# A helical minibinder against O-methyltransferase MdmC

MdmC is an O-methyltransferase, an enzyme that adds a methyl group to an oxygen of its substrate. The site addressed by this 83-residue minibinder was made up largely of loops, with a mix of aromatic and charged side chains.

Target sequence, possibly a single domain: MEPVTAELIERIDACIEALFAPSDPVLARNIADAQAAGLPSFQVSPNQGRLLYLLAKLIGARRVLEIGTLGGYSATWLARALPADGLLVTLELNPRHAEVARRSLERAAITPRLDLRVGPAADSLRDLIRSAVPPFDLVFLDADKSGYVEYLGLVLELVRPGALILADNVIRHGLVIDPSPGDPNDAGAKAYNEAIASDPRLESLILPIVRARVDGLATSMVR

Starting binder: DELEEDYRELIRLFEELKEKAGPEDRSRLFQFFFKLSDLFQEIDRAEAMADNSDADPEEYEELAERIQNRLRSVKEEMEEFLQ

A model of the two together, with the target as the first chain:
């Protein structure tokens, strides 16, 4: 039996991408535009983007909240899952990243309404709560891990029973098992995992995402 | 500025590690990747705070100091890894 090696994982990932992530010029353009603007390549993989899309479709999502826009790659996948009268709210700290994402989403001709908010995510979440907006069907956390527990608390005021809360980067190639001392992002991801495991309002699992870098998607359904 | 220069030095060191790393080093190298991703976001947050005239200067100084300490700590870990 062949051992699990980095080379085997890379071959499997390449095989999956060849089968399920064929040429998509809109997504390729999104990545290229972000790179040209100097943004790092921290977006989810095409396969992970498709997972977000399928989960949103499965629950019939109409209102989606994303925390952490970057160049708009995952936002494009999420928007594609929504009906034309749906809403994608996406939160981005950096106004330069937000502008790149806004232009890319416009070029992608997404059909739902886009509400891209710039600034600290906690402030935007508090504004949404204060505005008493209709609840979200799906929330995707993909921002600073040090804030995840705080964002969870705020997000729980913005969702309905049956909503999905997804959080990326919750394994971090093992750093959540053995966090670096004093590292707020390692500690934050670990604390998030413990919070969703113990919160009676949530039914949760972590889906391992095994690529060259091993990570995971925390998946929580609101009771 | 100073945080960005220190970060670029860390990126150069990381690229050196990638060139020298063997198969048994890959797990640690991938963990460094996540730390570099985190530091990018933290520096971006500090720079946004520095450009905000309403920001508390003491709060900025505390954040910048923490980021510098983490840059130094990660750099030391990378240098030890090369040993």
């Amino acid at each position: 039996m062949e051992p699990v090696t980095a080379e085997l994982i890379e071959r499997i990932d390449a095989c999956i991408e060849a089968l399920f992530a064929p040429s998509d010029p809109v997504l390729a353009r999104n990545i290229a535009d972000a790179q040209a603007a100097g943004l790092p390549s921290f977006q989810v993989s095409p396969n992970q983007g498709r997972l977000l899309y399928l989960l949103a479709k499965l629950i019939g999502a109409r209102r989606v909240l994303e925390i952490g826009t970057l160049g708009g790659y995952s936002a494009t996948w999420l928007a594609r899952a929504l009906p034309a009268d749906g809403l994608l709210v996406t939160l981005e700290l950096n106004p330069r990243h937000a502008e790149v994402a806004r232009r890319s989403l416009e070029r992608a001709a997404i059909t739902p309404r886009l509400d891209l908010r710039v600034g600290p995510a906690a402030d935007s979440l508090r504004d949404l709560i204060r505005s008493a907006v209709p609840p979200f069907d799906l929330v995707f956390l993909d921002a600073d891990k040090s804030g995840y527990v705080e964002y969870l608390g705020l997000v729980l005021e913005l969702v309905r029973p049956g909503a999905l809360i997804l959080a990326d980067n919750v394994i971090r190639h093992g750093l959540v098992i053995d966090p670096s001392p004093g590292d707020p992002n390692d500690a934050g991801a670990k604390a998030y995992n413990e919070a969703i495991a113990s919160d009676p309002r949530l039914e949760s699992l972590i889906l391992p995402i095994v690529r060259a870098r091993v990570d995971g998607l925390a998946t929580s359904m609101v009771r | 500025d100073e945080l960005e220069e220190d970060y670029r030095e860390l990126i150069r060191l990381f690229e050196e590690l990638k060139e020298k790393a063997g198969p048994e080093d890959r797990s640690r190298l991938f963990q460094f990747f996540f730390k570099l991703s985190d530091l990018f976001q933290e520096i971006d947050r500090a720079e946004a705070m520095a450009d905000n005239s309403d920001a508390d200067p003491e709060e900025y100084e505390e954040l910048a100091e923490r980021i510098q300490n983490r840059l130094r700590s990660v750099k030391e870990e990378m240098e030890e890894f090369l040993q």

The binder's second helix made most of the initial contacts, running from target His173 and Arg213 past Phe42 and Arg172 to Asn94. All structures and binding effects here were computed, and only experiments could confirm them. Each variant was built on the best design so far and compared with it; substitutions always refer to the binder.

## The His173 loop and its neighbours

F30I+F34V ranked better than the starting design and was carried forward. Binder Ile30 still lay against target His173 and Arg213, while Val34 traded the phenylalanine's contacts around Arg172 for one with target Leu175. Smaller side chains may have let the helix sit more comfortably, though neither substitution was tested alone.

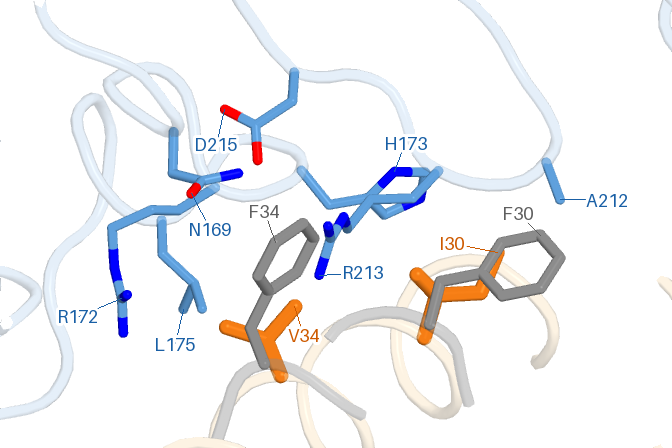
F34V and F30I near target Arg172, His173, Leu175 and Arg213, with old side chains in gray, new ones in orange and target residues in blue. Throughout, dashed lines are the polar contacts of just the one model drawn; the description keeps to bonds found in a majority of the models.

Computed binding went down with R26Y+K35R. Binder Tyr26 added a hydrogen bond to the backbone of target Ala212, and Arg35 kept the lysine's salt bridges to target Asp183 and Asp186. However, position 35 lost touch with target Leu175, and binder Gln31 let go of both His173 and Leu175, which may have outweighed the gains.

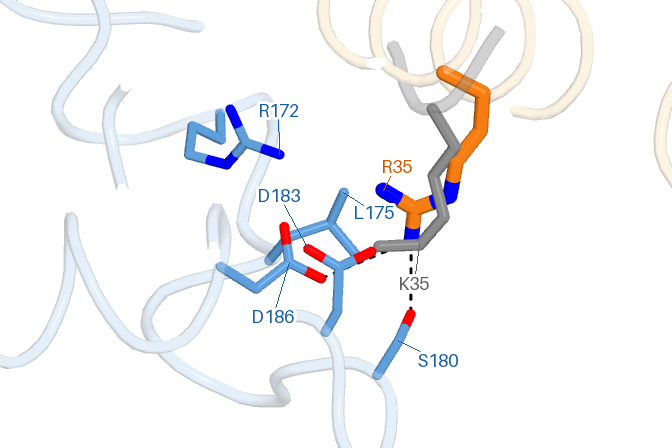
K35R beside target Arg172, Leu175, Ser180, Asp183 and Asp186.

I30A+D38I+E77Y ranked far worse, and no reliable pose emerged. Binder Asp38 had formed a salt bridge with target Arg172 and a hydrogen bond with Asn185, neither of which an isoleucine side chain can make. That was a plausible cause, though the other substitutions could have contributed.

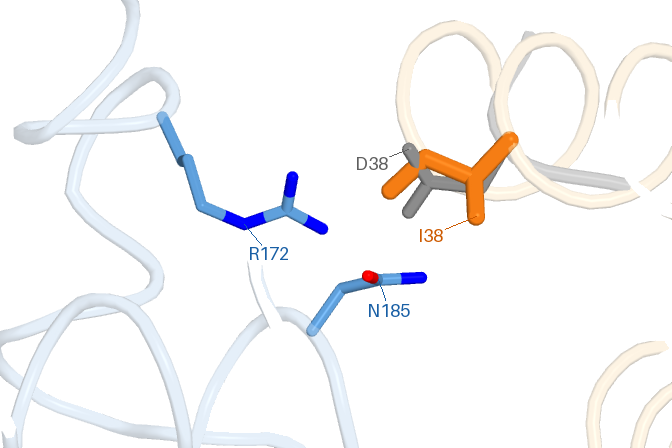
D38I near target Arg172 and Asn185, with the variant laid onto the earlier design's pose.

R26M+D44Y+A48Q scored below the best design so far, and its placement was uncertain. Binder Asp44 had hydrogen-bonded to target Asn94 and His97, an arrangement that a bulky tyrosine might disrupt.

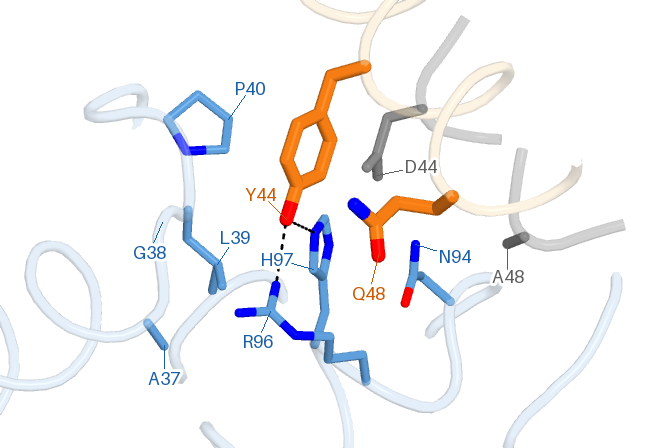
D44Y and A48Q near target Pro40, Asn94, Arg96 and His97.

## Around Phe42 and Asp142

R26Y+I30G+K35R+S37K ranked better and became the best design so far, in a shifted pose. Binder Lys37 kept the serine's contact with target Phe42 and reached further, forming a salt bridge with Asp142 and a hydrogen bond with Asn169 despite the nearby positive Lys145. Gly30 gave up most of its packing, while binder Phe33 settled against target Phe42 and Arg213, and Tyr26 hydrogen-bonded to target Glu10. Since R26Y+K35R had ranked worse as a pair, the gain probably depended on Gly30, Lys37 or both.

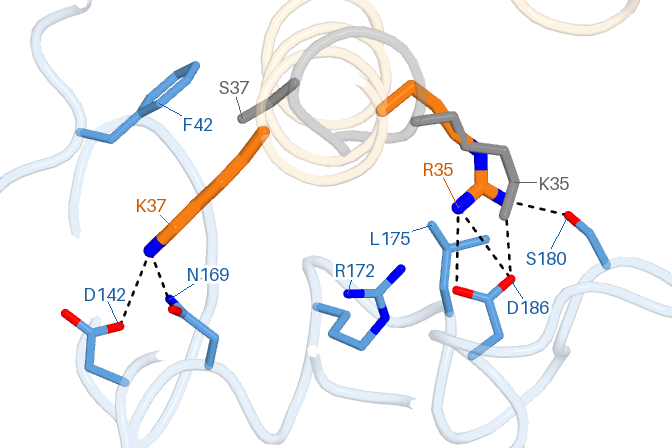
K35R and S37K with target Phe42, Asp142, Asn169, Arg172, Ser180 and Asp186.

With Y26G+S27P+F40R+Q41E, computed binding fell. Glycine removed binder Tyr26's contacts with target Ala6 and Glu10, and Arg40 missed Leu70 and His97 of the target, which the phenyl ring had touched. A new salt bridge from binder Glu41 to target Lys145 apparently could not compensate.

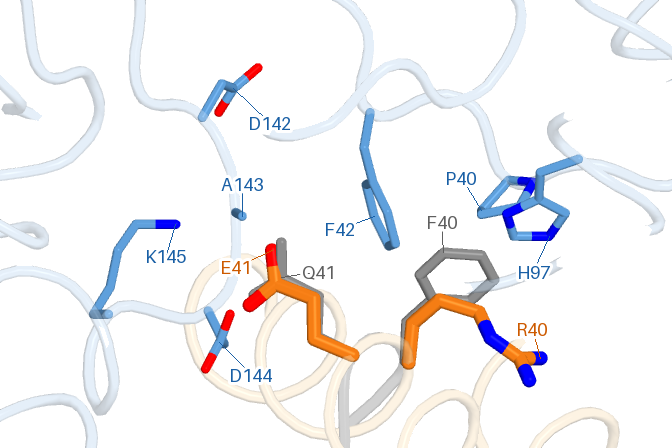
F40R and Q41E near target Pro40, Phe42, His97, Asp144 and Lys145.

Y7R+E42Y also ranked worse. Binder Tyr42 rested on target Pro184 but gave up the glutamate's hydrogen bond to Asn185, and binder Arg7 brought positive charge close to target Arg96. Binder Phe40 also slipped away from target Leu70 and His97, so several losses may have added up.

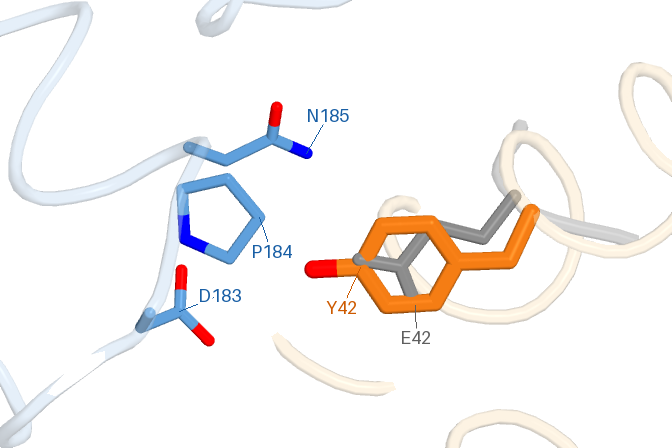
E42Y beside target Asp183, Pro184 and Asn185.

K37H+D44R scored far below the best design so far and could not be placed with confidence. Histidine is shorter than lysine and mostly uncharged, making it a poor partner for target Asp142. Arginine at binder position 44 might have complemented target Glu92, but was perhaps too long to preserve the hydrogen bond with Asn94.

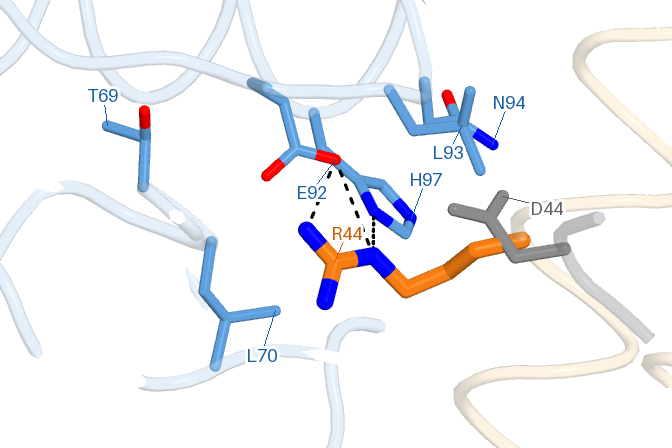
D44R near target Leu70, Glu92, Asn94 and His97.

Computed binding dropped for S27L+F33K+K37Y. Binder Tyr37 retained only the contact with target Phe42, losing the bonds to Asp142 and Asn169. Lys33 did not reproduce the phenyl ring's packing on target Phe42 and Arg213, and the backbone hydrogen bond from binder position 27 to target His173 disappeared.

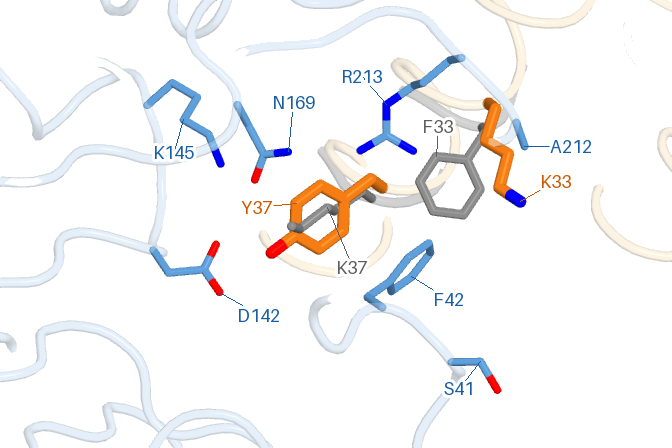
K37Y and F33K among target Phe42, Asp142, Lys145, Asn169 and Arg213.

## From Arg213 to Asp183 and Asp186

G30Y+R35I+R70L ranked worse. Binder Tyr30 packed against target His173 and Arg213 and hydrogen-bonded to Asp215. Yet replacing the two arginines removed their salt bridges to the target's Asp183 and Asp186 patch, where neither hydrophobic replacement found a lasting contact.

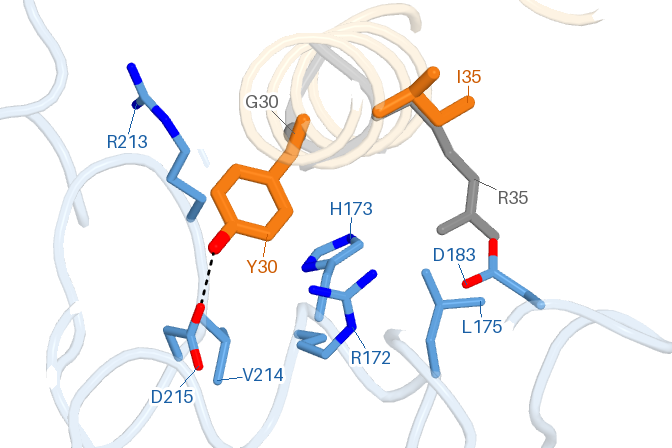
G30Y and R35I near target His173, Leu175, Asp183, Arg213 and Asp215.

G30H+R35H likewise scored lower. Binder His30 gained packing and a hydrogen bond to the backbone of target Ala212, while His35 lost the arginine's links to target Ser180, Asp183 and Asp186. Binder Arg70 was retained this time, pointing to the loss of Arg35, added bulk at position 30, or both.

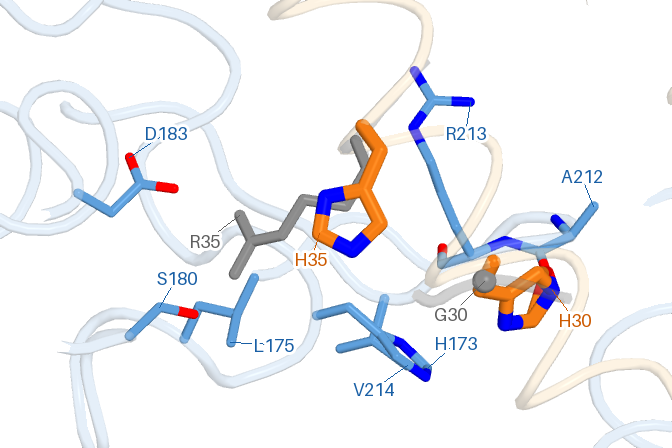
R35H and G30H near target His173, Ser180, Asp183, Ala212 and Arg213.

L36F+D38I sent computed binding sharply down and left no dependable pose. Binder Leu36 had only grazed target Phe42, whereas Asp38 had paired with target Arg172. This second large drop with D38I strengthened the case for the aspartate without isolating it.

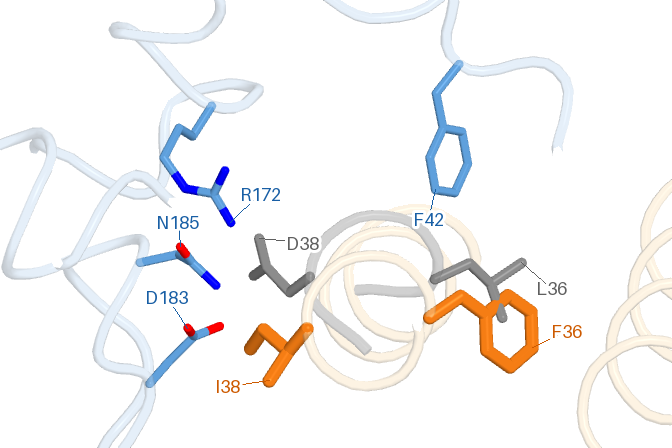
D38I and L36F with target Phe42, Arg172, Asp183 and Asn185.

P23G+Y26F+F33Y+R66G ranked below the best design so far. Binder Phe26 lost the hydrogen bond to target Glu10 but packed more widely, reaching Ile9, His173 and Val214, and Tyr33 kept its predecessor's contacts. Binder Arg70 lost its salt bridge to target Asp183, and the new glycines may have loosened the binder's helices.

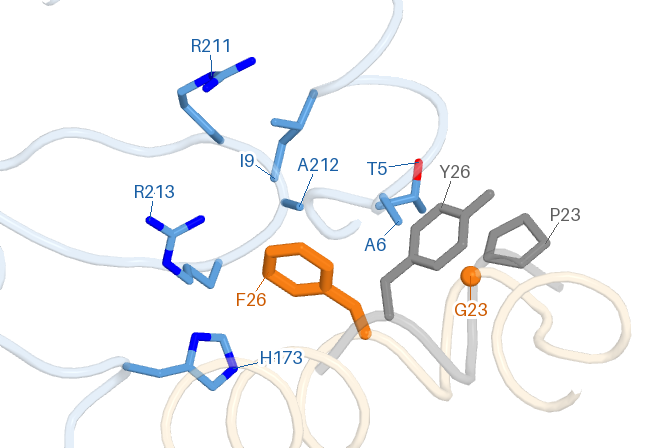
Y26F and P23G near target Ala6, Ile9, His173, Ala212 and Arg213.

## Toward Asp144, Leu93 and Asn94

Q31K+Q41D+A48Y raised computed binding and was kept. Binder Tyr48 extended the alanine's contact with target Leu93 to Pro120, a suitable nonpolar surface for a ring. Asp41 lay against target Asp144, an unlikely partner by charge, and Lys31 hardly met the target. Binder Glu4 gained a salt bridge to target Arg96 as Lys37 lost its own to Asp142, leaving the added packing as a possible explanation.

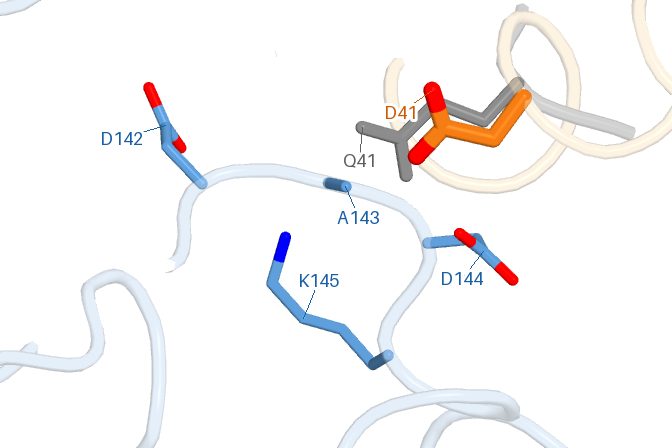
Q41D beside target Asp142, Ala143, Asp144 and Lys145.

L36V+D41H ranked about the same and was not adopted. Binder Val36 touched target Phe42, His41 added a contact with target Ala143, and binder Lys37 regained its salt bridge. Why these additions brought no benefit was unclear.

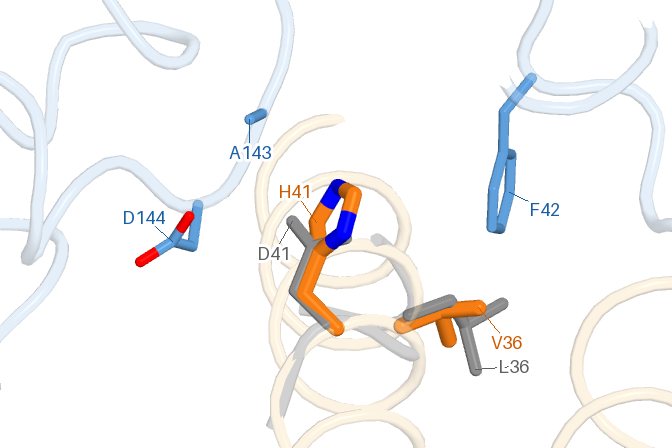
D41H and L36V near target Phe42, Ala143 and Asp144.

F40V+E42N scored below the best design so far. Binder Val40 still met target Pro40 and Phe42 but fell short of Leu70 and His97, and the shorter Asn42 lost the hydrogen bond to target Asn185. Both positions seemed to need their original reach.

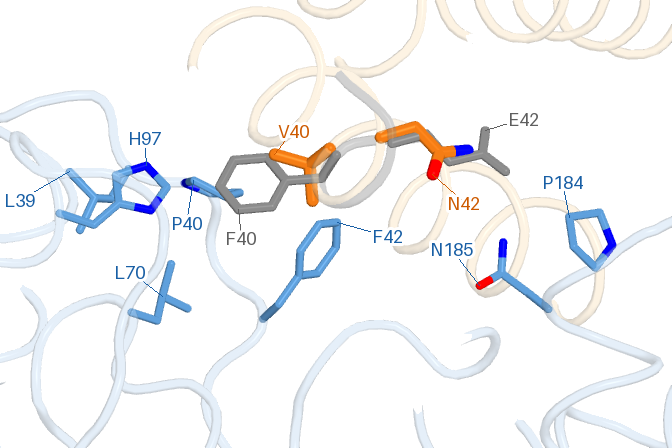
F40V and E42N with target Pro40, Phe42, Leu70, His97 and Asn185.

Computed binding went up with S27D+D44N, which became the best design so far. Binder Asn44 kept the hydrogen bond to target Asn94 while removing a negative charge near target Glu92, probably relieving repulsion. Asp27 preserved the backbone hydrogen bond to target His173, and binder Lys37 again paired with target Asp142.

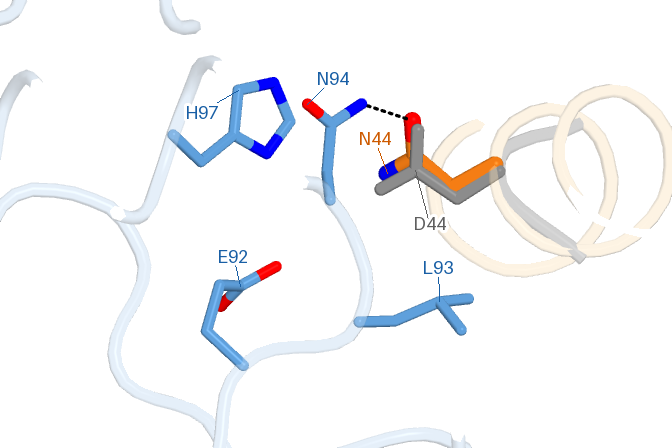
D44N beside target Glu92, Leu93, Asn94 and His97.

P23H+K37Y+E42F ranked far worse. Binder Tyr37 replaced the salt bridge to target Asp142 with a hydrogen bond and lost Asn169, while Phe42 of the binder exchanged the bond to target Asn185 for packing on Pro184. Binder His23 added contacts with target Ala6 and Glu7. The polar losses echoed earlier variants, but did not fully explain the size of the drop.

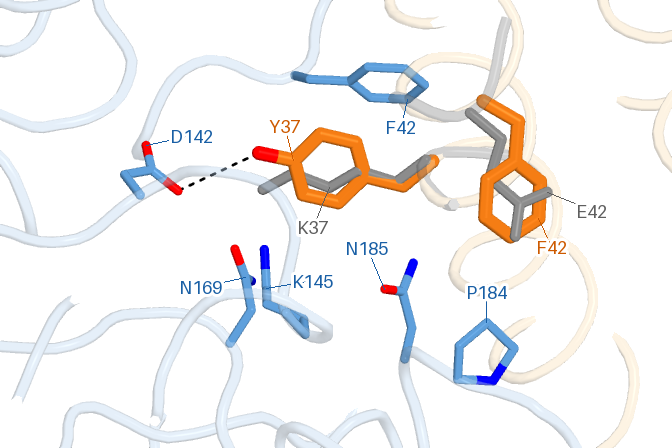
K37Y and E42F near target Phe42, Asp142, Asn169, Pro184 and Asn185.

## What the predictions favor at this site

The best design overall was the one completed by S27D+D44N. It ranked far better than the start, with a confidently predicted interface, and carried R26Y+S27D+F30G+Q31K+F34V+K35R+S37K+Q41D+D44N+A48Y.

Final binder: DELEEDYRELIRLFEELKEKAGPEDYDRLGKFFVRLKDLFDEINRAEYMADNSDADPEEYEELAERIQNRLRSVKEEMEEFLQ

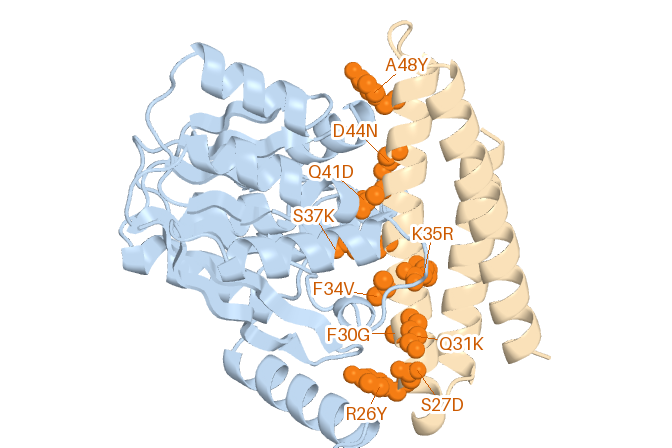
The whole final complex, with the target in pale blue, the binder in pale orange and side chains that differ from the start as orange spheres.

Because substitutions always came in groups, the preferences at single positions remained inferences. The predictions favored a polar middle on the second helix: binder Lys37 for target Asp142 and Asn169, Asp38 for Arg172, and Glu42 for Asn185. A long, positive side chain at binder position 35, supported by Arg70 on the third helix, suited the target's Asp183 and Asp186 patch. Position 44 appeared to prefer a compact, neutral hydrogen-bond partner for target Asn94.

Aromatic rings supplied the main packing. Binder Tyr26 ended up among target Ala6, Ile9, His173, Ala212 and Arg213, hydrogen-bonded to the Arg211 backbone. Binder Phe33 and Phe40 both lay on target Phe42, with Phe40 also reaching Leu70 and His97, and binder Tyr48 covered target Leu93 and Pro120. Positions 30 and 34 fared well with small side chains.

The predictions argued against hydrophobic replacements at binder positions 35, 37, 38 and 42, histidine at 35 or 37, bulky residues at 44, and removing the rings at 33 or 40. Extra packing repeatedly failed to make up for lost salt bridges and hydrogen bonds.